Biochemist: The target is the flagellar protein FliL from Gammaproteobacteria: MTHMVLLISALMVASAQAEEGAAPSNDVVYVELKPSFVTNYQSRKMGYLKADVTLKVKGGQTAEAVDRHKPAIRHHLVMLFSSQSAEALSSMEGKEMLKETALSEVVAALQEEGEPADVEDILFTSFIVD

The starting antibody Fv is: VH: QVQLVQSGAEVKKPGASVKVSCKASGYTEGGFYYNWVRQATGQGLEWMGWMLLYDGNTGYAQKFQGRVTMTRNTSISTAYMELSSLRSEDTAVYYCARYWVEEEDGEIIPKEVWGQGTTVTVSS VL: QSVLTQPPSVSAAPGQKVTISCSGSSSIDDDFDIYWYQQLPGTAPKLLIYSNNKRQSGIPDRFSGSKSGTSATLGITGLQTGDEADYYCGTYLEDGTIYEVFGGGTKLTVL

Predicted complex (target, then binder):
């Protein structure tokens, strides 16, 4: 009898803890968008780029939302990367503008899905243009 | 695995318009440009323009400026080319083609797939 | 005058080799990459060679490409009757926007 009552209470507490498992947090979470992005871009020579992207997000709820919607996020980023000119990709200013636009695209993609979108930064941990 | 299926043959009178569709299936991830290319009987390939799937931005060959419009409907994976003010010299097979790149065995390679072509005949 | 010039036709016997030239006009003085396409009778073109000399996946190594100065060459060895097709060179150029040009095409006859 005592064990069944404790099990019921533990299940209720465990259920409450599971529902509260992602306690509100401002902790930074880094979410890798693997595999690498490989796409063409606008080039006289039909070039390609390969990028490794990591999102710096605030809170586990946003990190979970990124994982849940990874295909949509990747779709938006691939399309953005493919729209770049060789001129934009050859300059530091063009690459910085691309990062800012990419961040906006990720936030918009999460918002379009009705998700938390507390994405602080986007990191190009590798970026090869050929 | 990626296939482009174009709309059926068209017979048009001079001065009319034609809109050719190009439906894609079997997509993989990648950035996409659509090219439209035409070929008159016994003649070479003639580039008409490209369309970027991302934003619908286009670049048209000067010969077709003002007569061609390339669009897309991403919800049904379909690209379109519309050519207006048709003349007899517009009689041709019209192709859509899609470009992207993939990583295969550690190498980055371009991919290109073409639709089967749409015959447009302009006769009085 | 065409931006890319190809001979209208070439021919050779089965088992032989053939080359198809593609000459850029003097208006092409920048770096440019040549692509080669095969168009079998009644079919859409297929990409054979990209970036001057790189074979597309699934293309046998008897197809080769090269470029020297303003001239490019498609080489085909060990000719087969199934190689009878039209061959086009092409390139992407920029003038405010990216555009593509094709050579006039070369009909290969395998006799």
């Amino acid at each position: 009898m005592t064990h069944m009552v404790l099990l019921i209470s533990a299940l209720m507490v465990a259920s409450a803890q599971a529902e509260e498992g992602a306690a509100p947090s401002n902790d930074v979470v880094y979410v890798e968008l693997k595999p690498s992005f490989v796409t063409n871009y606008q080039s006289r020579k039909m070039g390609y780029l390969k990028a490794d992207v990591t999102l710096k997000v605030k809170g586990g709820q946003t990190a979970e939302a990124v994982d849940r919607h990874k295909p949509a996020i990747r779709h938006h980023l691939v399309m953005l990367f493919s729209s770049q000119s060789a001129e934009a990709l050859s300059s530091m200013e063009g690459k910085e503008m691309l990062k800012e636009t990419a961040l906006s695209e990720v936030v918009a993609a999460l918002q379009e899905e009705g998700e938390p979108a507390d994405v602080e930064d986007i990191l190009f941990t590798s970026f090869i243009v050929d | 695995q990626v296939q482009l299926v174009q709309s059926g043959a068209e017979v048009k009178k001079p001065g009319a318009s034609v809109k050719v569709s190009c439906k894609a299936s079997g997509y993989t991830e990648g950035g996409f440009y659509y090219n439209w290319v035409r070929q008159a009987t016994g003649q070479g390939l003639e580039w008409m323009g490209w369309m970027l799937l991302y934003d619908g931005n286009t670049g048209y060959a000067q010969k077709f400026q003002g007569r061609v419009t390339m669009t897309r409907n991403t919800s049904i994976s379909t690209a379109y080319m519309e050519l207006s003010s048709l003349r007899s010299e517009d009689t041709a097979v019209y192709y859509c083609a899609r470009y992207w790149v993939e990583e295969e065995d550690g190498e980055i390679i371009p991919k290109e797939v073409w639709g089967q072509g749409t015959t447009v005949t302009v006769s009085s | 005058q065409s931006v890319l010039t190809q001979p209208p036709s070439v021919s050779a016997a089965p088992g032989q080799k053939v080359t198809i030239s593609c000459s850029g006009s003097s208006s092409i003085d920048d770096d440019f990459d040549i692509y080669w396409y095969q168009q079998l009778p009644g079919t859409a073109p297929k990409l054979l060679i990209y970036s001057n000399n790189k074979r597309q996946s699934g293309i046998p190594d008897r197809f080769s490409g090269s470029k020297s100065g303003t001239s490019a060459t498609l080489g085909i060895t060990g000719l087969q009757t199934g190689d009878e097709a039209d061959y086009y060179c092409g390139t992407y150029l920029e003038d405010g926007t990216i555009y593509e040009v094709f050579g006039g095409g070369t009909k290969l006859t395998v006799l």

Structural biologist: Every structure and every verdict on binding here comes from prediction, not measurement.

Biochemist: Numbering each chain sequentially, what does the first trial, VH L53D, do?

Structural biologist: VH L53 rests against FliL M79. The mutation is predicted to be harmless, but the start remains the incumbent. Aspartate finds no stable partner, suggesting that this hydrophobic contact is dispensable.

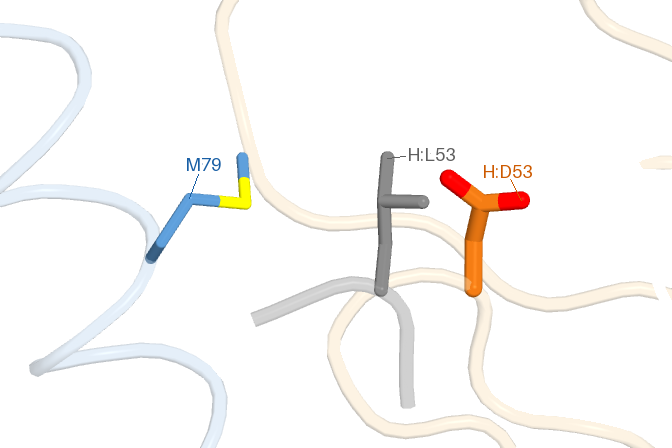
VH L53D beside FliL M79, with the old side chain gray, the new one orange and target residues blue. Dashes in these pictures mark polar contacts in a single prediction; the text counts only contacts that most of the models share.

Biochemist: What about VH G31R with VL D31N and Y92L?

Structural biologist: VH G31 makes a backbone hydrogen bond to FliL T39, and VL D31 makes one to FliL R44, which VL Y92 also contacts. The calculation strongly disfavors the set. No reliable binding pose emerges, so contacts cannot identify the cause.

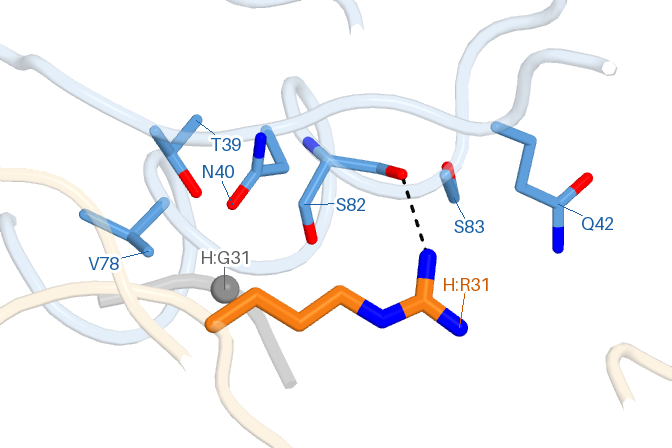
VH G31R with FliL T39, N40, V78 and S82.

Biochemist: And VH L52N?

Structural biologist: The leucine lies against FliL S83. This variant is a far better predicted binder and becomes the incumbent. Asparagine hydrogen-bonds to FliL S82, while VH Y33, W50 and Y99 gain contacts. A small polar residue probably suits this pair of serines better.

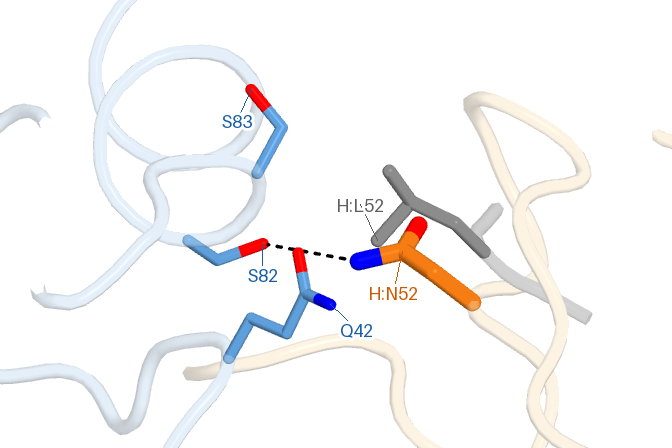
VH L52N with FliL Q42, S82 and S83.

Biochemist: How do VH E29D and Y33K fare with VL D33N?

Structural biologist: VH E29 forms a salt bridge with FliL R74, VH Y33 contacts FliL N40 to Q42 and S82, and VL D33 grazes FliL R44. The trio is expected to reduce affinity sharply. All three replacements make only glancing contact, so losing the salt bridge, the aromatic packing or both may be responsible.

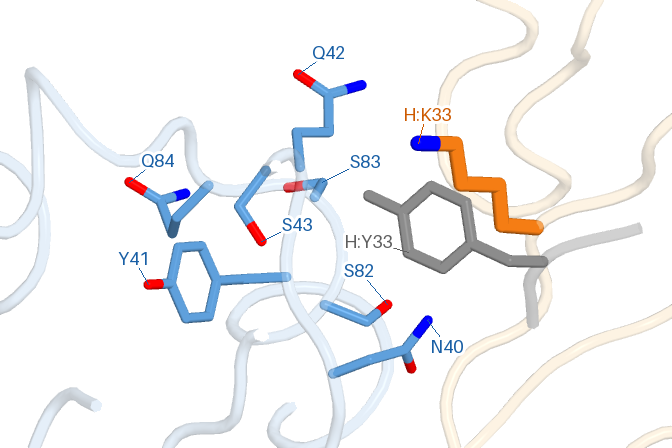
VH Y33K with FliL N40 to S43 and S82 to Q84.

Biochemist: What happens with VL Y92F?

Structural biologist: The tyrosine leans on FliL R44 and K45. Phenylalanine gives a poorer predicted binder. Its ring only brushes them, suggesting that a polar group helps seat this side chain beside the charged loop.

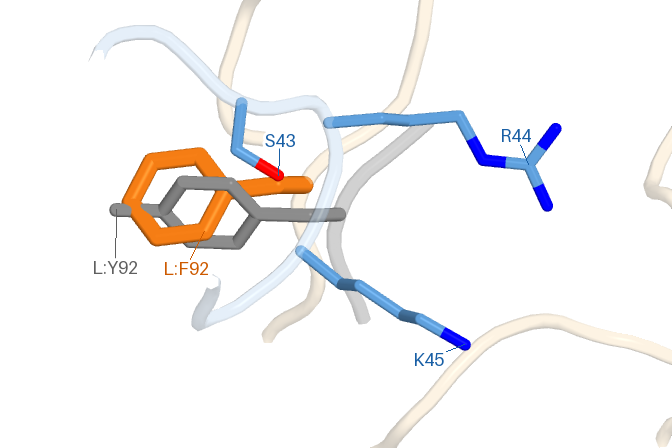
VL Y92F with FliL S43, R44 and K45.

Biochemist: And VH E29L?

Structural biologist: The glutamate pairs with FliL R74 and touches V78. Replacing it is predicted to be very harmful. Leucine holds neither contact, and VH G31 and N52 lose hydrogen bonds. The salt bridge may anchor the surrounding interface.

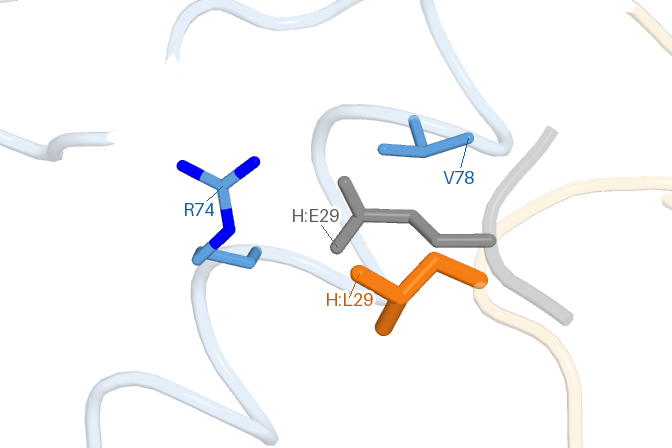
VH E29L with FliL R74 and V78.

Biochemist: What of VH D55S and Y99F with VL Y35E?

Structural biologist: VH D55 grazes FliL S83, VH Y99 has a backbone hydrogen bond to FliL N40, and VL Y35 lies against FliL K45. Expected affinity hardly changes, and the incumbent stays. VH S55 disengages, VH F99 meets FliL S43 to K45, and VL E35 forms a salt bridge with that lysine. Gains and losses may cancel.

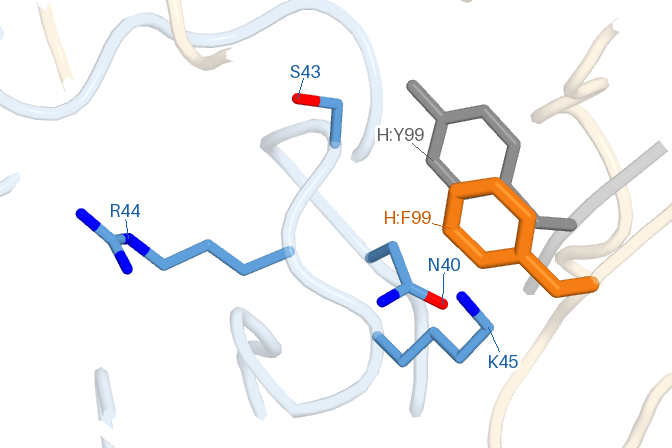
VH Y99F with FliL N40 and S43 to K45.

Biochemist: How about VH P110L?

Structural biologist: The proline touches FliL M46. The calculation is indifferent, so the mutation is not kept. Leucine also reaches FliL K45, while VH G31 and N52 each lose a hydrogen bond, perhaps an even trade.

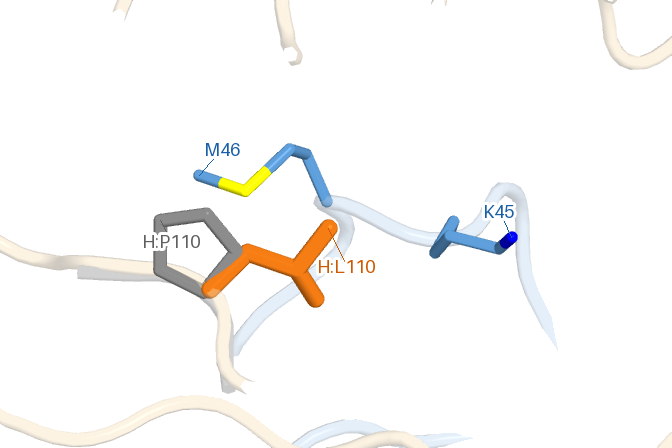
VH P110L with FliL K45 and M46.

Biochemist: And VH G31E with VL D33N and S51W?

Structural biologist: VH G31 makes backbone hydrogen bonds to FliL T39 and N40, while VL D33 and S51 skim FliL R44 and M46, respectively. The result is a much poorer predicted binder. VL W51 covers FliL M46 and Y48, and VL N33 remains marginal, but VH E31 loses its hold. That position may need glycine's size or flexibility, though it is not tested alone.

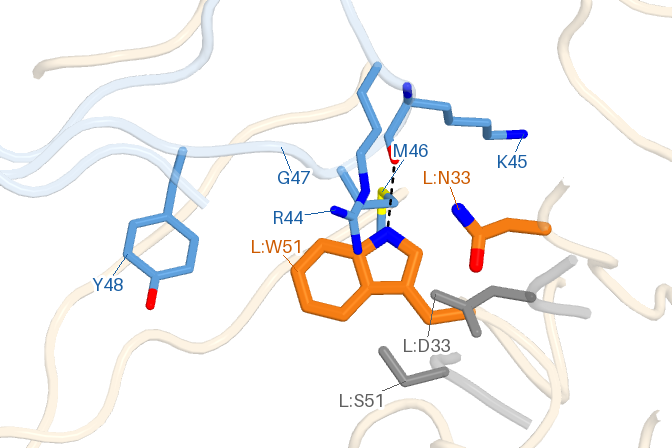
VL S51W and D33N with FliL R44 to Y48.

Biochemist: What comes of VH N52V and D55Q with VL Y35G?

Structural biologist: VH N52 hydrogen-bonds to FliL S82, VH D55 brushes FliL S83, and VL Y35 contacts FliL K45. This set is heavily disfavored by the calculation. VH Q55 bonds to the backbone of FliL M79, but VH V52 only grazes FliL Q42 and VL G35 has no lasting contact. The losses plausibly outweigh the new bond.

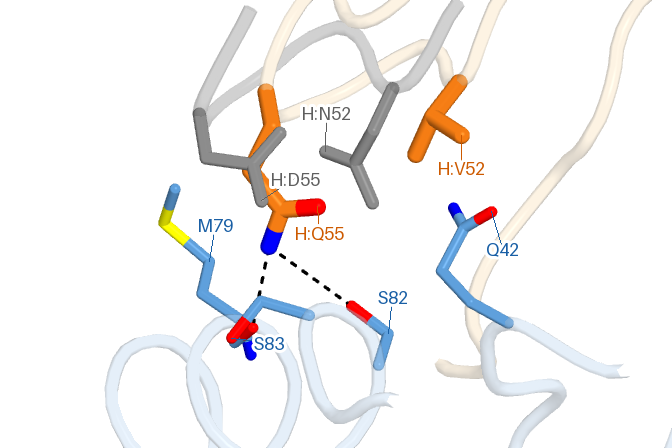
VH D55Q and N52V with FliL Q42, M79, S82 and S83.

Biochemist: What does VL Y92W do?

Structural biologist: The tyrosine sits against FliL R44 and K45. Tryptophan is predicted to be harmless, without displacing the incumbent. It keeps both contacts, perhaps because, unlike phenylalanine, it offers a polar group as well as a ring.

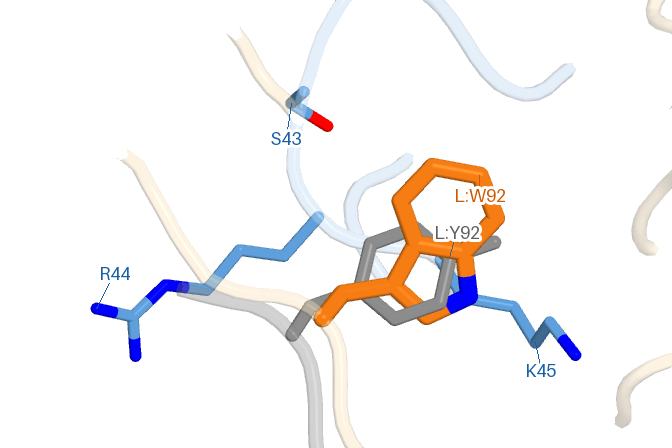
VL Y92W with FliL S43, R44 and K45.

Biochemist: And VH Y33W, W100L and P110F?

Structural biologist: VH Y33 spans FliL N40 to Q42 and S82, VH W100 skims FliL N40, and VH P110 touches FliL M46. Together the mutations are expected to enhance affinity, giving a new incumbent. VH W33 contacts FliL Q42, S82 and S83, VH F110 covers FliL M46 to Y48, and VH L100 stays peripheral. Broader aromatic packing may explain the gain, though no mutation is isolated. VH N52 loses its bond to FliL S82, so that bond seems inessential.

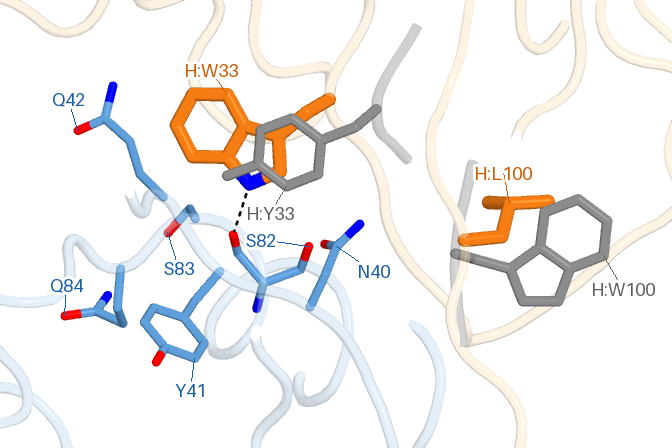
VH Y33W and W100L with FliL N40 to Q42 and S82 to Q84.

Biochemist: How about VH E29S and W33Y with VL E100L?

Structural biologist: VH E29 engages FliL T39, R74 and V78, VH W33 meets FliL Q42, S82 and S83, and VL E100 has no stable target partner. The combination is predicted to be very harmful. VH S29 lets go, VH Y33 keeps much of the packing, and VL L100 stays clear. The lost salt bridge is the likeliest cause, as with VH E29L.

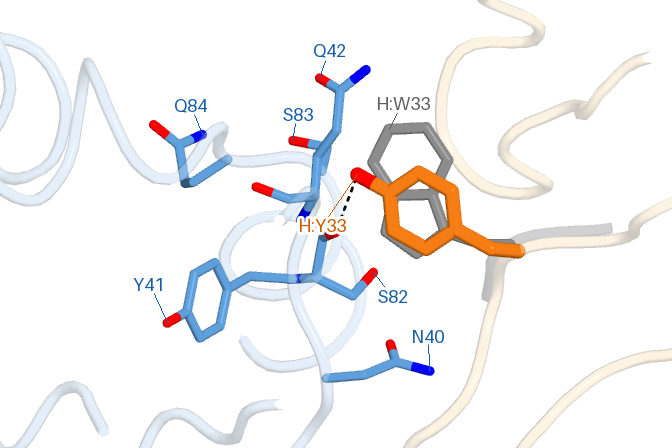
VH W33Y with FliL N40 to Q42 and S82 to Q84.

Biochemist: What about VL D29G, D33E and Y50H?

Structural biologist: VL D29 brushes FliL R44, VL D33 forms a salt bridge with FliL K45, and VL Y50, in the framework, touches FliL M46. Predicted binding is about level, so the incumbent stands. VL G29 loses contact, while VL E33 and H50 retain the packing. The salt bridge disappears, apparently at little cost.

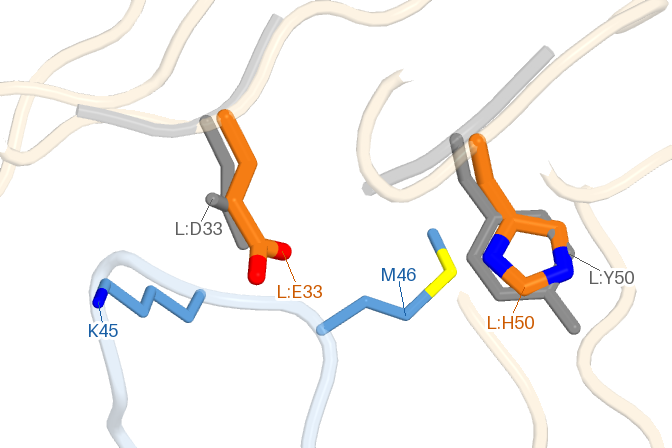
VL D33E and Y50H with FliL K45 and M46.

Biochemist: And VH W33F and F110P with VL Y92K?

Structural biologist: VH W33 contacts FliL Q42 and S83 and bonds to the S82 backbone, VH F110 covers FliL M46 to Y48, and VL Y92 rests on FliL R44. Expected affinity falls steeply. VH F33 still packs but lacks that bond, VH P110 reaches only FliL M46, and VL K92 makes faint contacts. Shrinking the two VH residues may be to blame.

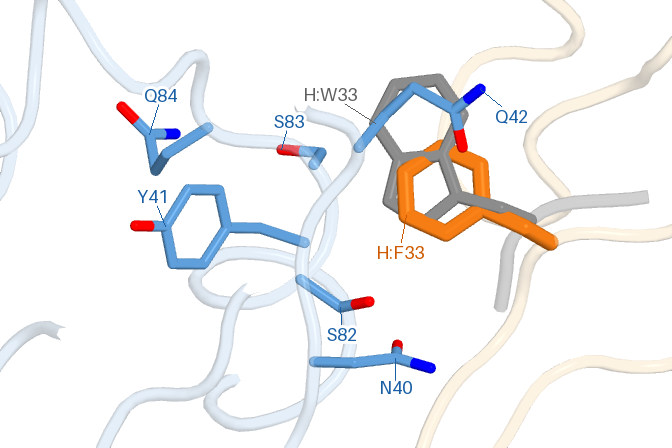
VH W33F with FliL N40 to Q42 and S82 to Q84.

Biochemist: What happens with VH G106E plus VL Y92K and G96D?

Structural biologist: Neither glycine steadily touches the target, and VL Y92 lies against FliL R44. The calculation favors this set, which becomes the incumbent. VL K92 keeps that packing and adds a backbone hydrogen bond to the arginine, so lysine alone is unlikely to explain the previous trial. Neither new acid makes a lasting contact, and the contacts do not settle which mutation helps.

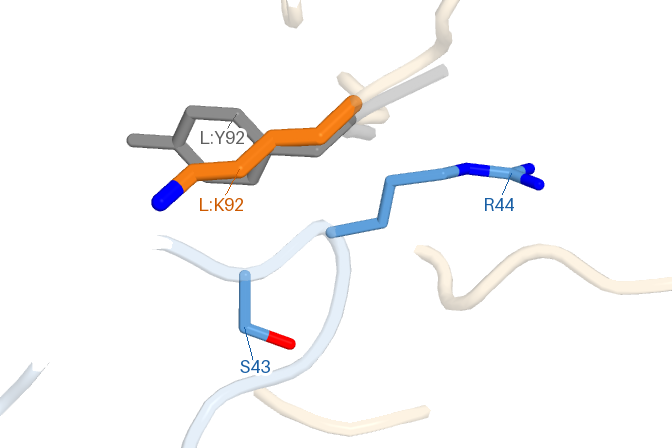
VL Y92K with FliL S43 and R44.

Biochemist: Which design is best overall?

Structural biologist: That incumbent, a far better predicted binder than the start, with a confidently modelled interface. It carries VH Y33W, L52N, W100L, G106E and P110F, plus VL Y92K and G96D: VH: QVQLVQSGAEVKKPGASVKVSCKASGYTEGGFWYNWVRQATGQGLEWMGWMNLYDGNTGYAQKFQGRVTMTRNTSISTAYMELSSLRSEDTAVYYCARYLVEEEDEEIIFKEVWGQGTTVTVSS VL: QSVLTQPPSVSAAPGQKVTISCSGSSSIDDDFDIYWYQQLPGTAPKLLIYSNNKRQSGIPDRFSGSKSGTSATLGITGLQTGDEADYYCGTKLEDDTIYEVFGGGTKLTVL

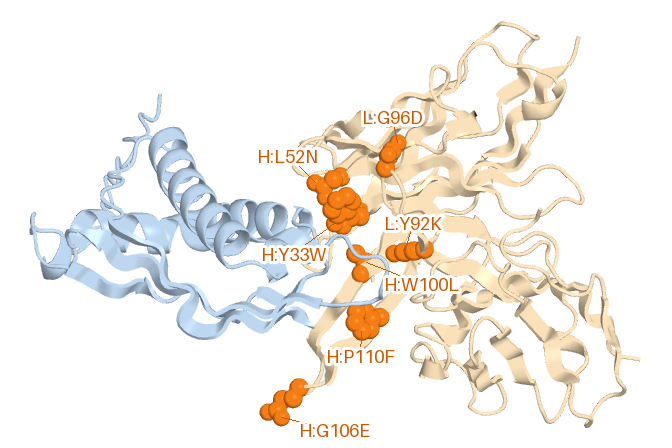
The final complex, with FliL pale blue, the binder pale orange and side chains that differ from the start as orange spheres.

Biochemist: So what does FliL want from a binder?

Structural biologist: The clearest evidence comes from single mutations. The predictions favor glutamate at VH 29, reaching FliL R74, and small, polar asparagine over leucine at VH 52, beside FliL S82 and S83. At VL 92, against FliL R44, they favor a sizeable side chain with a polar group: tyrosine, tryptophan or, in one combination, lysine.

Grouped mutations point more tentatively to tryptophan at VH 33, bridging FliL Q42 and S82, phenylalanine at VH 110, over FliL M46 to Y48, and glycine at VH 31, bonding to FliL T39.

The predictions argue against replacing VH E29 or putting phenylalanine at VL 92, and less firmly against charged residues at VH 31 or 33. Extra contacts elsewhere do not appear to compensate when these anchors are lost.